# Reshaping a minibinder against an LprI family protein

An arginine stood on a helix at the middle of this site, offering both a charged tip for pairing and a long stem for nonpolar contact. It belonged to a lysozyme inhibitor LprI family protein from Neisseriaceae, the target of a 90-residue minibinder. All structures and outcomes here came from prediction, and none from experiment.

Target: MKKALLVAAILLAGGSVYAETNIDYQSQYDQCVDRITAPYNGAIAACARSVDALVSEDLNNTYENIYNFYANDNNPYSPETARLLKASQVAYLDYRSKMCQFRNRIGAMPMDVICPMEMNIRRLRELQEYKLGQ

Starting binder: MKINGENQIGVVMFNGKLAFHIPDTNIVILYNIKKKKATVLYEKDGEFYPVKYEFSEEEKKAIKEVAIKFFKEEGLSEESLEAFLKLIEN

In silico complex, binder last:
Amino acid sequence: MKKALLVAAILLAGGSVYAETNIDYQSQYDQCVDRITAPYNGAIAACARSVDALVSEDLNNTYENIYNFYANDNNPYSPETARLLKASQVAYLDYRSKMCQFRNRIGAMPMDVICPMEMNIRRLRELQEYKLGQ
Amino acid sequence: MKINGENQIGVVMFNGKLAFHIPDTNIVILYNIKKKKATVLYEKDGEFYPVKYEFSEEEKKAIKEVAIKFFKEEGLSEESLEAFLKLIEN
Repeated sequence: MKKALLVAAILLAGGSVYAETNIDYQSQYDQCVDRITAPYNGAIAACARSVDALVSEDLNNTYENIYNFYANDNNPYSPETARLLKASQVAYLDYRSKMCQFRNRIGAMPMDVICPMEMNIRRLRELQEYKLGQ
Repeated sequence: MKINGENQIGVVMFNGKLAFHIPDTNIVILYNIKKKKATVLYEKDGEFYPVKYEFSEEEKKAIKEVAIKFFKEEGLSEESLEAFLKLIEN
């Protein structure tokens, strides 16, 4: 009885929206690492760098999509909205750099490539909530 | 990680794109399967920059071997594989 009710509630949660935002770069990193037969820092770094290249492109495209909408909109508040998004992205890149330097000093190798990847995955998810053409 | 690609290290596919990491370098090849377009990227501090990179003959051979195996395993078209290999030949 209760299990049937939970299934019905889940079905009402709008699965198509989750499918579009359910890009799982972390899972791709984990699968890449799982394929390593003799794990070492160089092989793990390759997985992280490859995934980060993919997510970085997606993040930049997502940021540009949102920025360009507000930068070109006729609403008189839209130039300030675009400026605030740009300022937030500048601040994010600075925060990522500093946080990843901190993590690299206290963490196991290859944190210098894992940290940016993980932060970019989270930032992408954050910005995807504002992606336009929704 | 071995450049010969026996364990598919450094190859990731997601959302119609491939990333190939060249071992012992900061070089990643980003390939769009649908557009059949590649960009060679240099990574520094989590930032990726387009770069002109001259692949060694050993690197070209390893990339080709890994790509042939990966495209076959993932069921990607031979047309897309041929397009990728042409881009790597420069």

In the starting model, the binder's sheet lay across the helix carrying that arginine, target R49. Each round added mutations to the parent, the best binder up to that point.

## The sheet against the central helix

Round 1 combined E43K and E47F, and predicted affinity stayed about level. Binder E43 had formed a salt bridge with target R49, and the lysine paired with target D52 instead. Position 47 traded a salt bridge to target R96 for nonpolar contact with L93. The exchanges may have balanced, and the parent was kept.

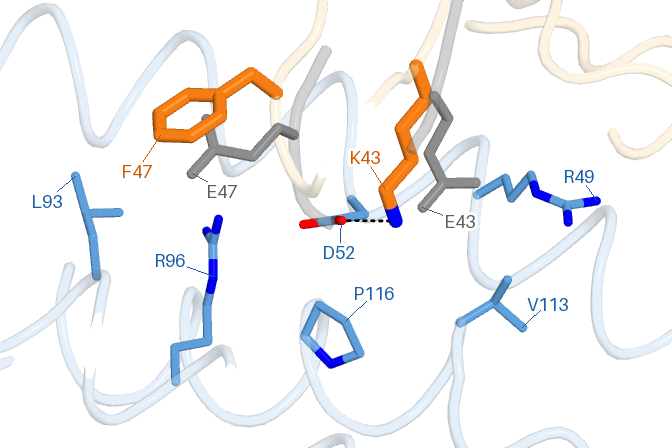
E43K and E47F near target R49, D52, L93 and R96, with old side chains gray, new ones orange and target residues blue. The close-ups each come from a single predicted structure, whose polar contacts are dashed; the description keeps to bonds found in a majority of the models.

In round 2, V12Y with L30Y was strongly disfavored by the calculation. Binder V12 had nestled among target C32, S50, V51 and L54, while L30 rested against L54 and E57. The variant could not be placed reliably, perhaps because one or both tyrosines were too bulky.

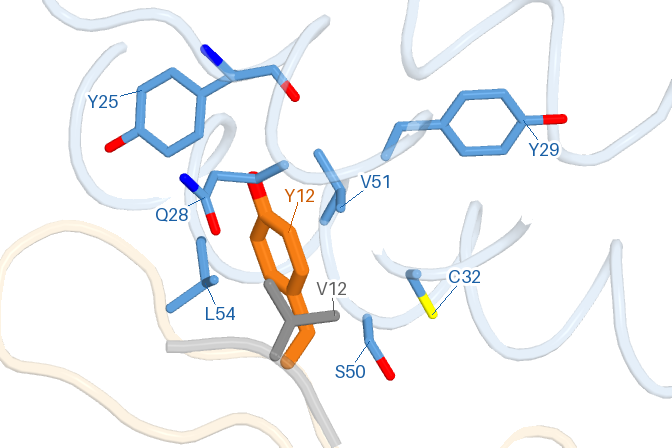
V12Y laid onto the earlier pose, near target C32, S50, V51 and L54.

Round 3 brought A19K and F48M, and predicted affinity fell steeply. Binder A19 had fitted against target S50 and L54, and the F48 ring had covered R49, D52, A53 and S56. No dependable pose emerged. A long, charged side chain in alanine's place and the loss of the ring were both plausible causes.

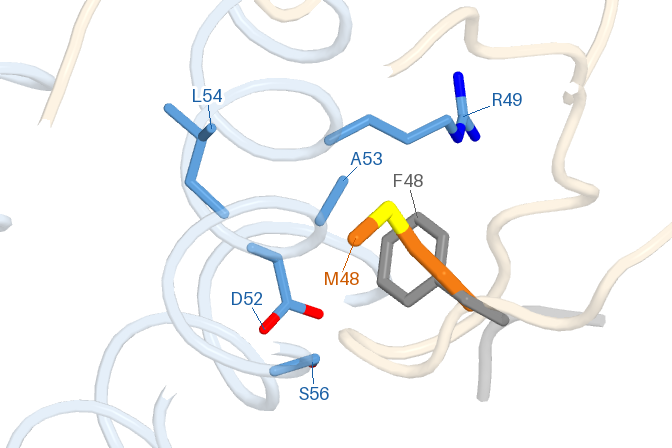
F48M laid onto the earlier pose, near target R49, D52, A53 and S56.

E43V and F48W, in round 4, were predicted to diminish binding. Valine could not replace the binder's salt bridge to target R49, and tryptophan may have been too wide for the neighboring patch. The pose was uncertain, so neither explanation could be checked.

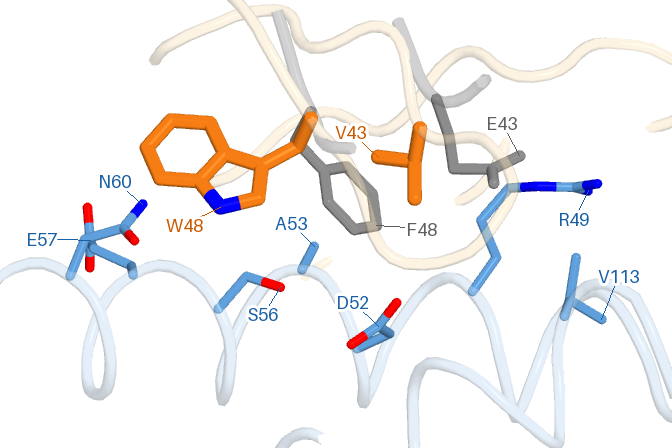
F48W and E43V laid onto the earlier pose, near target R49, D52, A53 and S56.

Round 5 paired Q8E with A19M, and the calculation heavily disfavored them. Binder Q8 had made no lasting contact, and the variant's placement was again unreliable. Both longer side chains tried at position 19 accompanied large losses, suggesting little room beside target S50 and L54, though neither was tested alone.

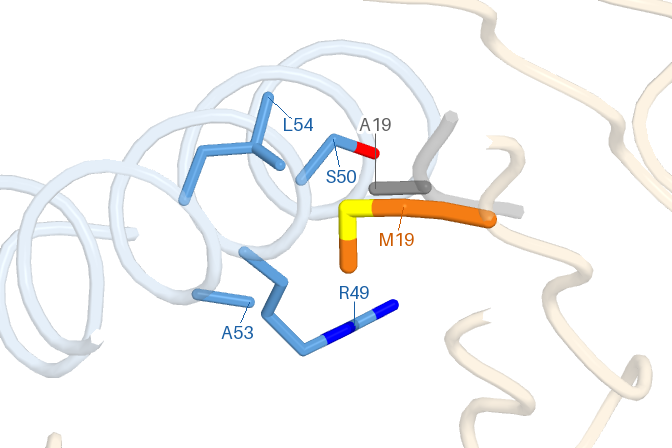
A19M near target R49, S50, A53 and L54.

## The outer strands and the loops

With L30I and E47M in round 6, predicted affinity rose. Binder position 30 shifted from target L54 and E57 to A53 and L54, a wholly nonpolar pair suited to isoleucine, which also sits well in strands. M47 gave up the salt bridge to target R96 and only grazed L93 and R96. Isoleucine offered the clearer explanation, but the credit could not be divided. Both mutations entered the parent.

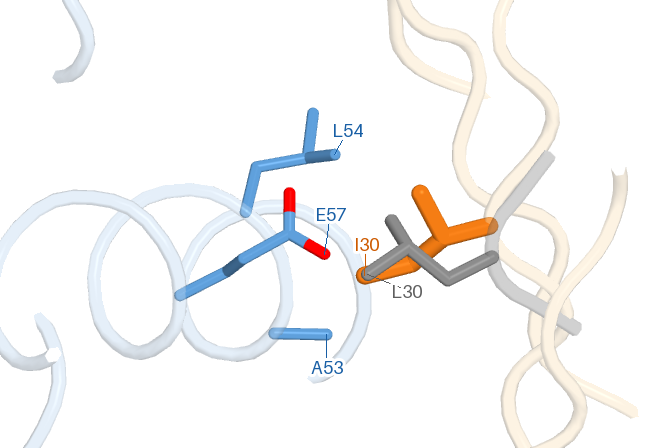
L30I near target A53, L54 and E57.

Round 7 tested M13F and F48Y, which the calculation disfavored. Binder M13 had made a backbone hydrogen bond to target Q28, which F13 merely brushed, although binder V12 now reached it. Y48 gained a hydrogen bond to target D52 but left R49. The lost contacts may have outweighed the new ones, and the parent stood.

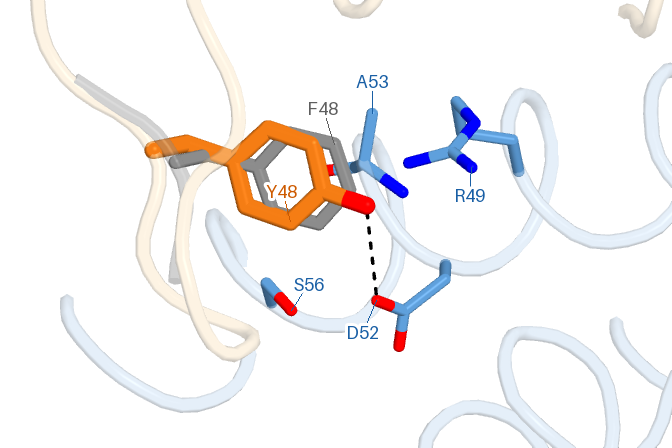
F48Y near target R49, D52, A53 and S56.

In round 8, E6M and F48M were predicted to diminish binding severely, and the pose became doubtful. Methionine could not reproduce the hydrogen bond from binder E6 to target T37. F48M had now featured in two large losses with different partners, hinting that a flexible chain was a poor substitute for a flat ring there.

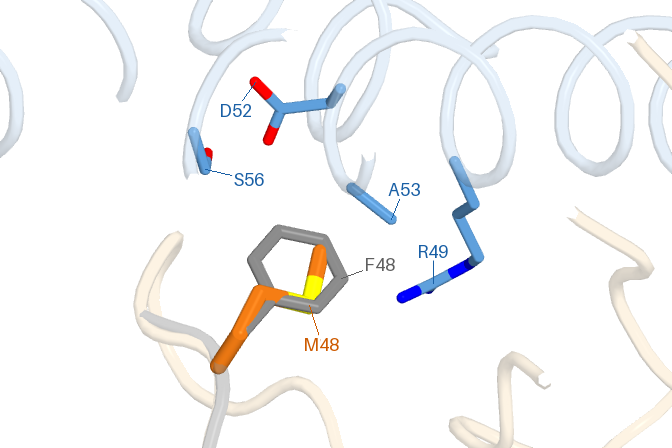
F48M near target R49, D52, A53 and S56.

Q8H joined F48Y in round 9, and the pair was favored by the calculation. Binder H8 kept the hydrogen bond and close contact that Q8 had by then formed with target Y40, and also reached A43. Y48 bonded to target D52, this time without leaving R49. Elsewhere, binder F70 met target R35, while binder H21 lost a hydrogen bond to R49.

Both mutations were carried forward. Comparison with round 7 suggested that the tyrosine's value depended on its companion, or that histidine supplied the gain.

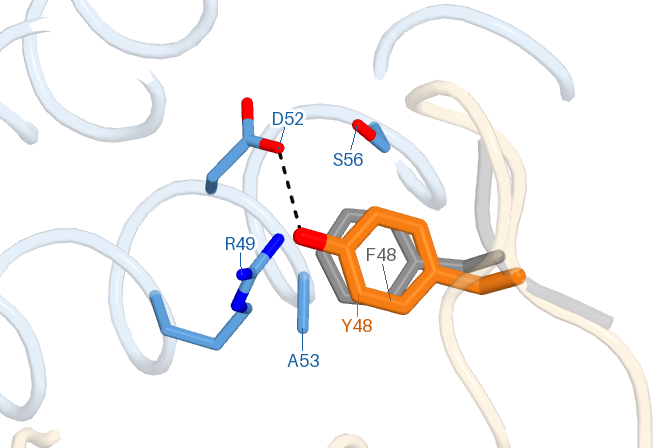
F48Y near target R49, D52, A53 and S56.

Predicted affinity fell with G46A and F70Y in round 10. Binder A46 kept glycine's backbone hydrogen bond to target R96 and added contact with P116, while Y70 stayed against R35. New hydrogen bonds formed to target R49 and A53, but binder Y48 slipped off R49. The contacts did not clearly explain the decline, and the parent was retained.

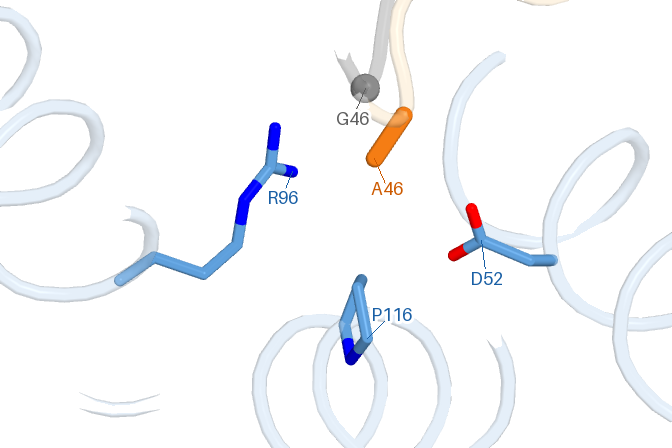
G46A near target D52, R96 and P116.

## The inner strands

Round 11 introduced F14M and F20W, and predicted affinity dropped sharply. Binder F14 had spread over target I23, D24, Y25 and Q28, and methionine no longer reached I23. Position 20 only skimmed target S50 with either ring. Binder H8 also loosened from target Y40, and V28 and E43 from R49, so a local change may have unsettled the wider interface.

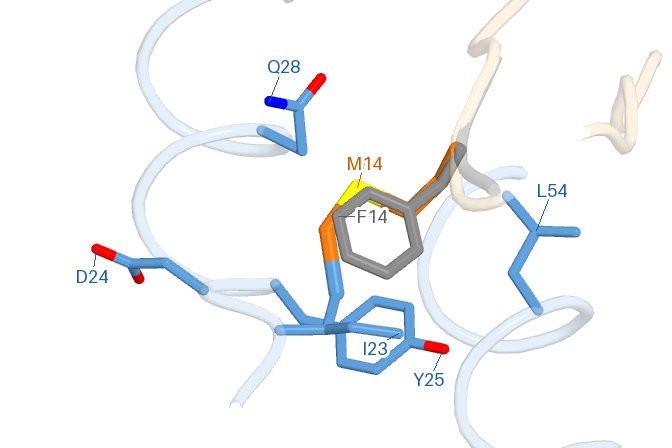
F14M near target I23, D24, Y25 and Q28, with the old binder laid onto the new pose.

The calculation strongly disfavored round 12's E6R and I30V. Binder E6 had hydrogen-bonded to target T37 and the backbone of T37 and A38, whereas arginine made only glancing contact with Y40. The shorter V30 kept target L54 but lost A53. Binder H8 eased away from Y40, and E43 and Y48 from R49. Either mutation could have removed an important support.

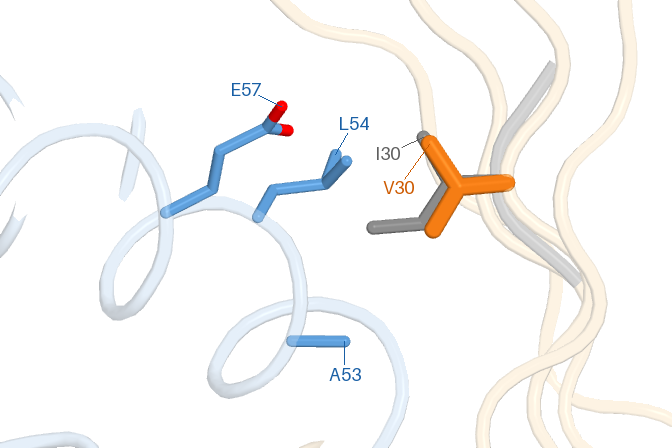
I30V near target A53, L54 and E57.

K17N and L18V, in round 13, were predicted to diminish binding greatly. Binder K17 had formed a salt bridge with target E57, while the short, neutral asparagine only brushed L54. Position 18 lost its faint contact with L54. The binder adopted a different pose, possibly because the charge pair had helped to position it.

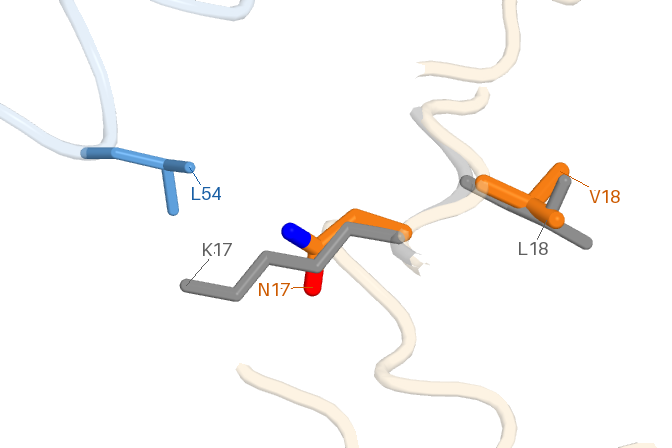
K17N and L18V near target L54, with the old binder laid onto the new pose.

Round 14 combined I30R with F70D, and predicted affinity plunged. Binder R30 formed a salt bridge with target E57 and a hydrogen bond to the A53 backbone, and binder K17 gained a bridge to target D58. However, D70 abandoned target R35, and close contacts with Y40 and R49 were lost. The added charge pairs apparently could not compensate, and the round 9 design remained the parent.

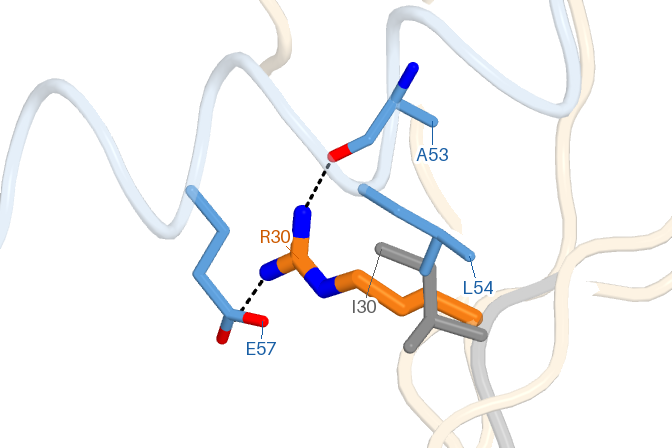
I30R near target A53, L54 and E57.

## Around target R35, A46 and R49

In round 15, H21A and T25S were predicted to boost binding substantially. Binder H21 had lain against target A46 and R49, with a backbone hydrogen bond to S50, and alanine fitted against all three. Binder S25 made a backbone hydrogen bond to R49, where threonine had no persistent contact.

Binder D24 also engaged target Y40, and binder E6 reached target I36, although F70 left R35. The smaller side chains may have let the binder settle closer. Both passed into the parent.

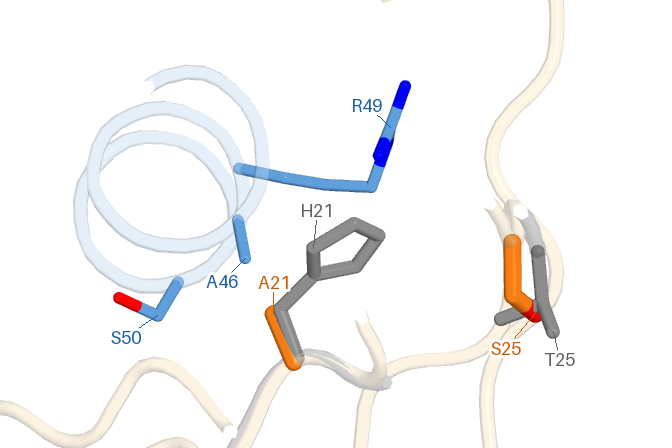
H21A and T25S near target A46, R49 and S50, with the old binder laid onto the new pose.

M13F and K34E left predicted affinity essentially unchanged in round 16. Binder position 13 only grazed target Q28 before and after, and position 34 stayed clear of the target. M13F thus seemed tolerable here, which cautioned against blaming it alone for round 7. The parent did not change.

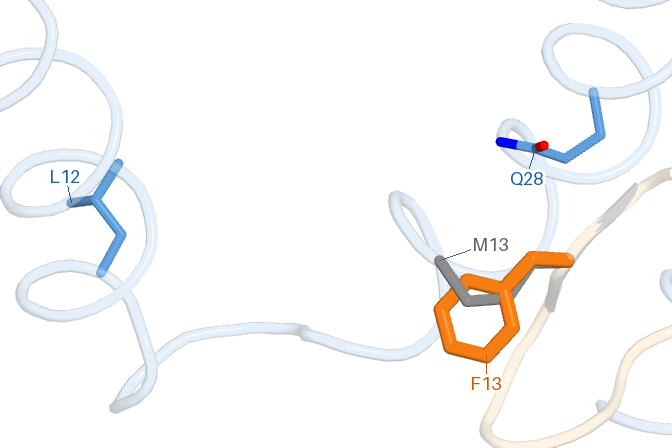
M13F near target L12 and Q28.

Round 17 tried V11W and A21G, and the calculation disfavored them by a wide margin. Binder W11 kept the backbone hydrogen bond to target R35 and added side-chain contact. G21 made a backbone hydrogen bond to target S50 but lacked the methyl group that had met A46, R49 and S50. Binder E6 also lost its hold on target I36 and the T37 and A38 backbone. A gap at position 21 or displacement by tryptophan could have been responsible.

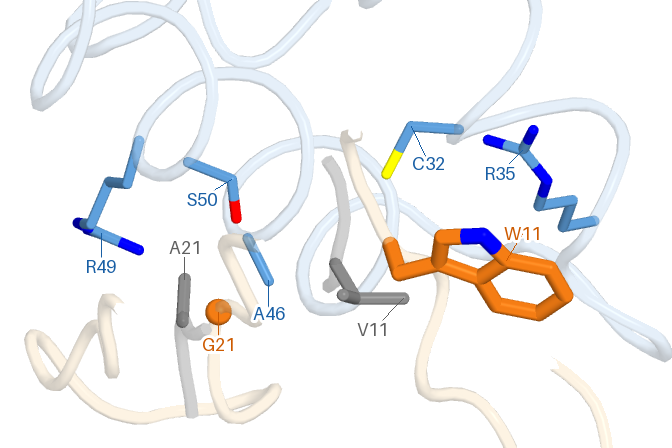
A21G and V11W near target R35, A46, R49 and S50.

With A21H and I30L in round 18, both returns to starting residues, predicted affinity fell a long way. Binder H21 still touched target A46, R49 and S50, but L30 reached only L54. Binder D24 let go of target Y40, and binder S25 lost its bond to R49. Serine alone evidently could not secure those contacts, consistent with histidine holding the neighboring loop away, although leucine may have contributed.

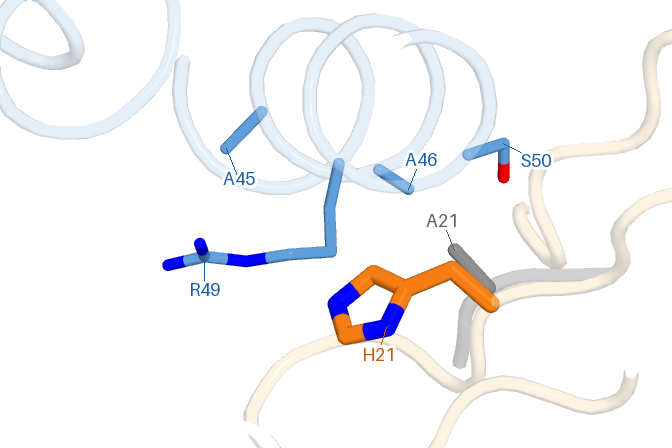
A21H near target A45, A46, R49 and S50.

## The whole complex

The best design was that of round 15, carrying Q8H, H21A, T25S, L30I, E47M and F48Y. Its interface was modelled with confidence, and its predicted affinity was far above that of the starting binder.

Final binder: MKINGENHIGVVMFNGKLAFAIPDSNIVIIYNIKKKKATVLYEKDGMYYPVKYEFSEEEKKAIKEVAIKFFKEEGLSEESLEAFLKLIEN

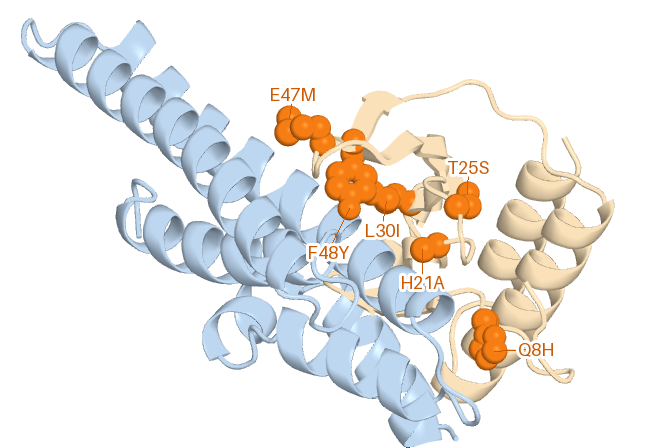
The whole final complex, with the target pale blue, the binder pale orange and side chains that differ from the start as orange spheres.

## What this target wants

The predictions favored compact, nonpolar side chains against the central helix: binder V12 near target C32, S50 and V51, A19 against S50 and L54, A21 against A46, R49 and S50, and I30 over A53 and L54. Rings suited the flanks, with binder F14 on target I23, D24 and Y25, and tyrosine or phenylalanine at binder position 48 across R49, D52, A53 and S56.

Target R49 was best surrounded, by binder A21, V28 and Y48, a backbone bond from S25 and a salt bridge from E43, although lysine was tolerated at position 43 alongside E47F. Around the rim, the favored design set binder E6 against the backbone of target T37 and A38, binder H8 and D24 against Y40, and binder K17 against E57.

The predictions argued against bulk at binder positions 12 and 19, glycine or histidine at 21, methionine at 14 or 48, replacements for I30, and the removal of E6 or K17. Because mutations always came in pairs, each preference remained an inference. Extra salt bridges or hydrogen bonds did not guarantee a predicted gain, and the largest improvement came with two smaller side chains.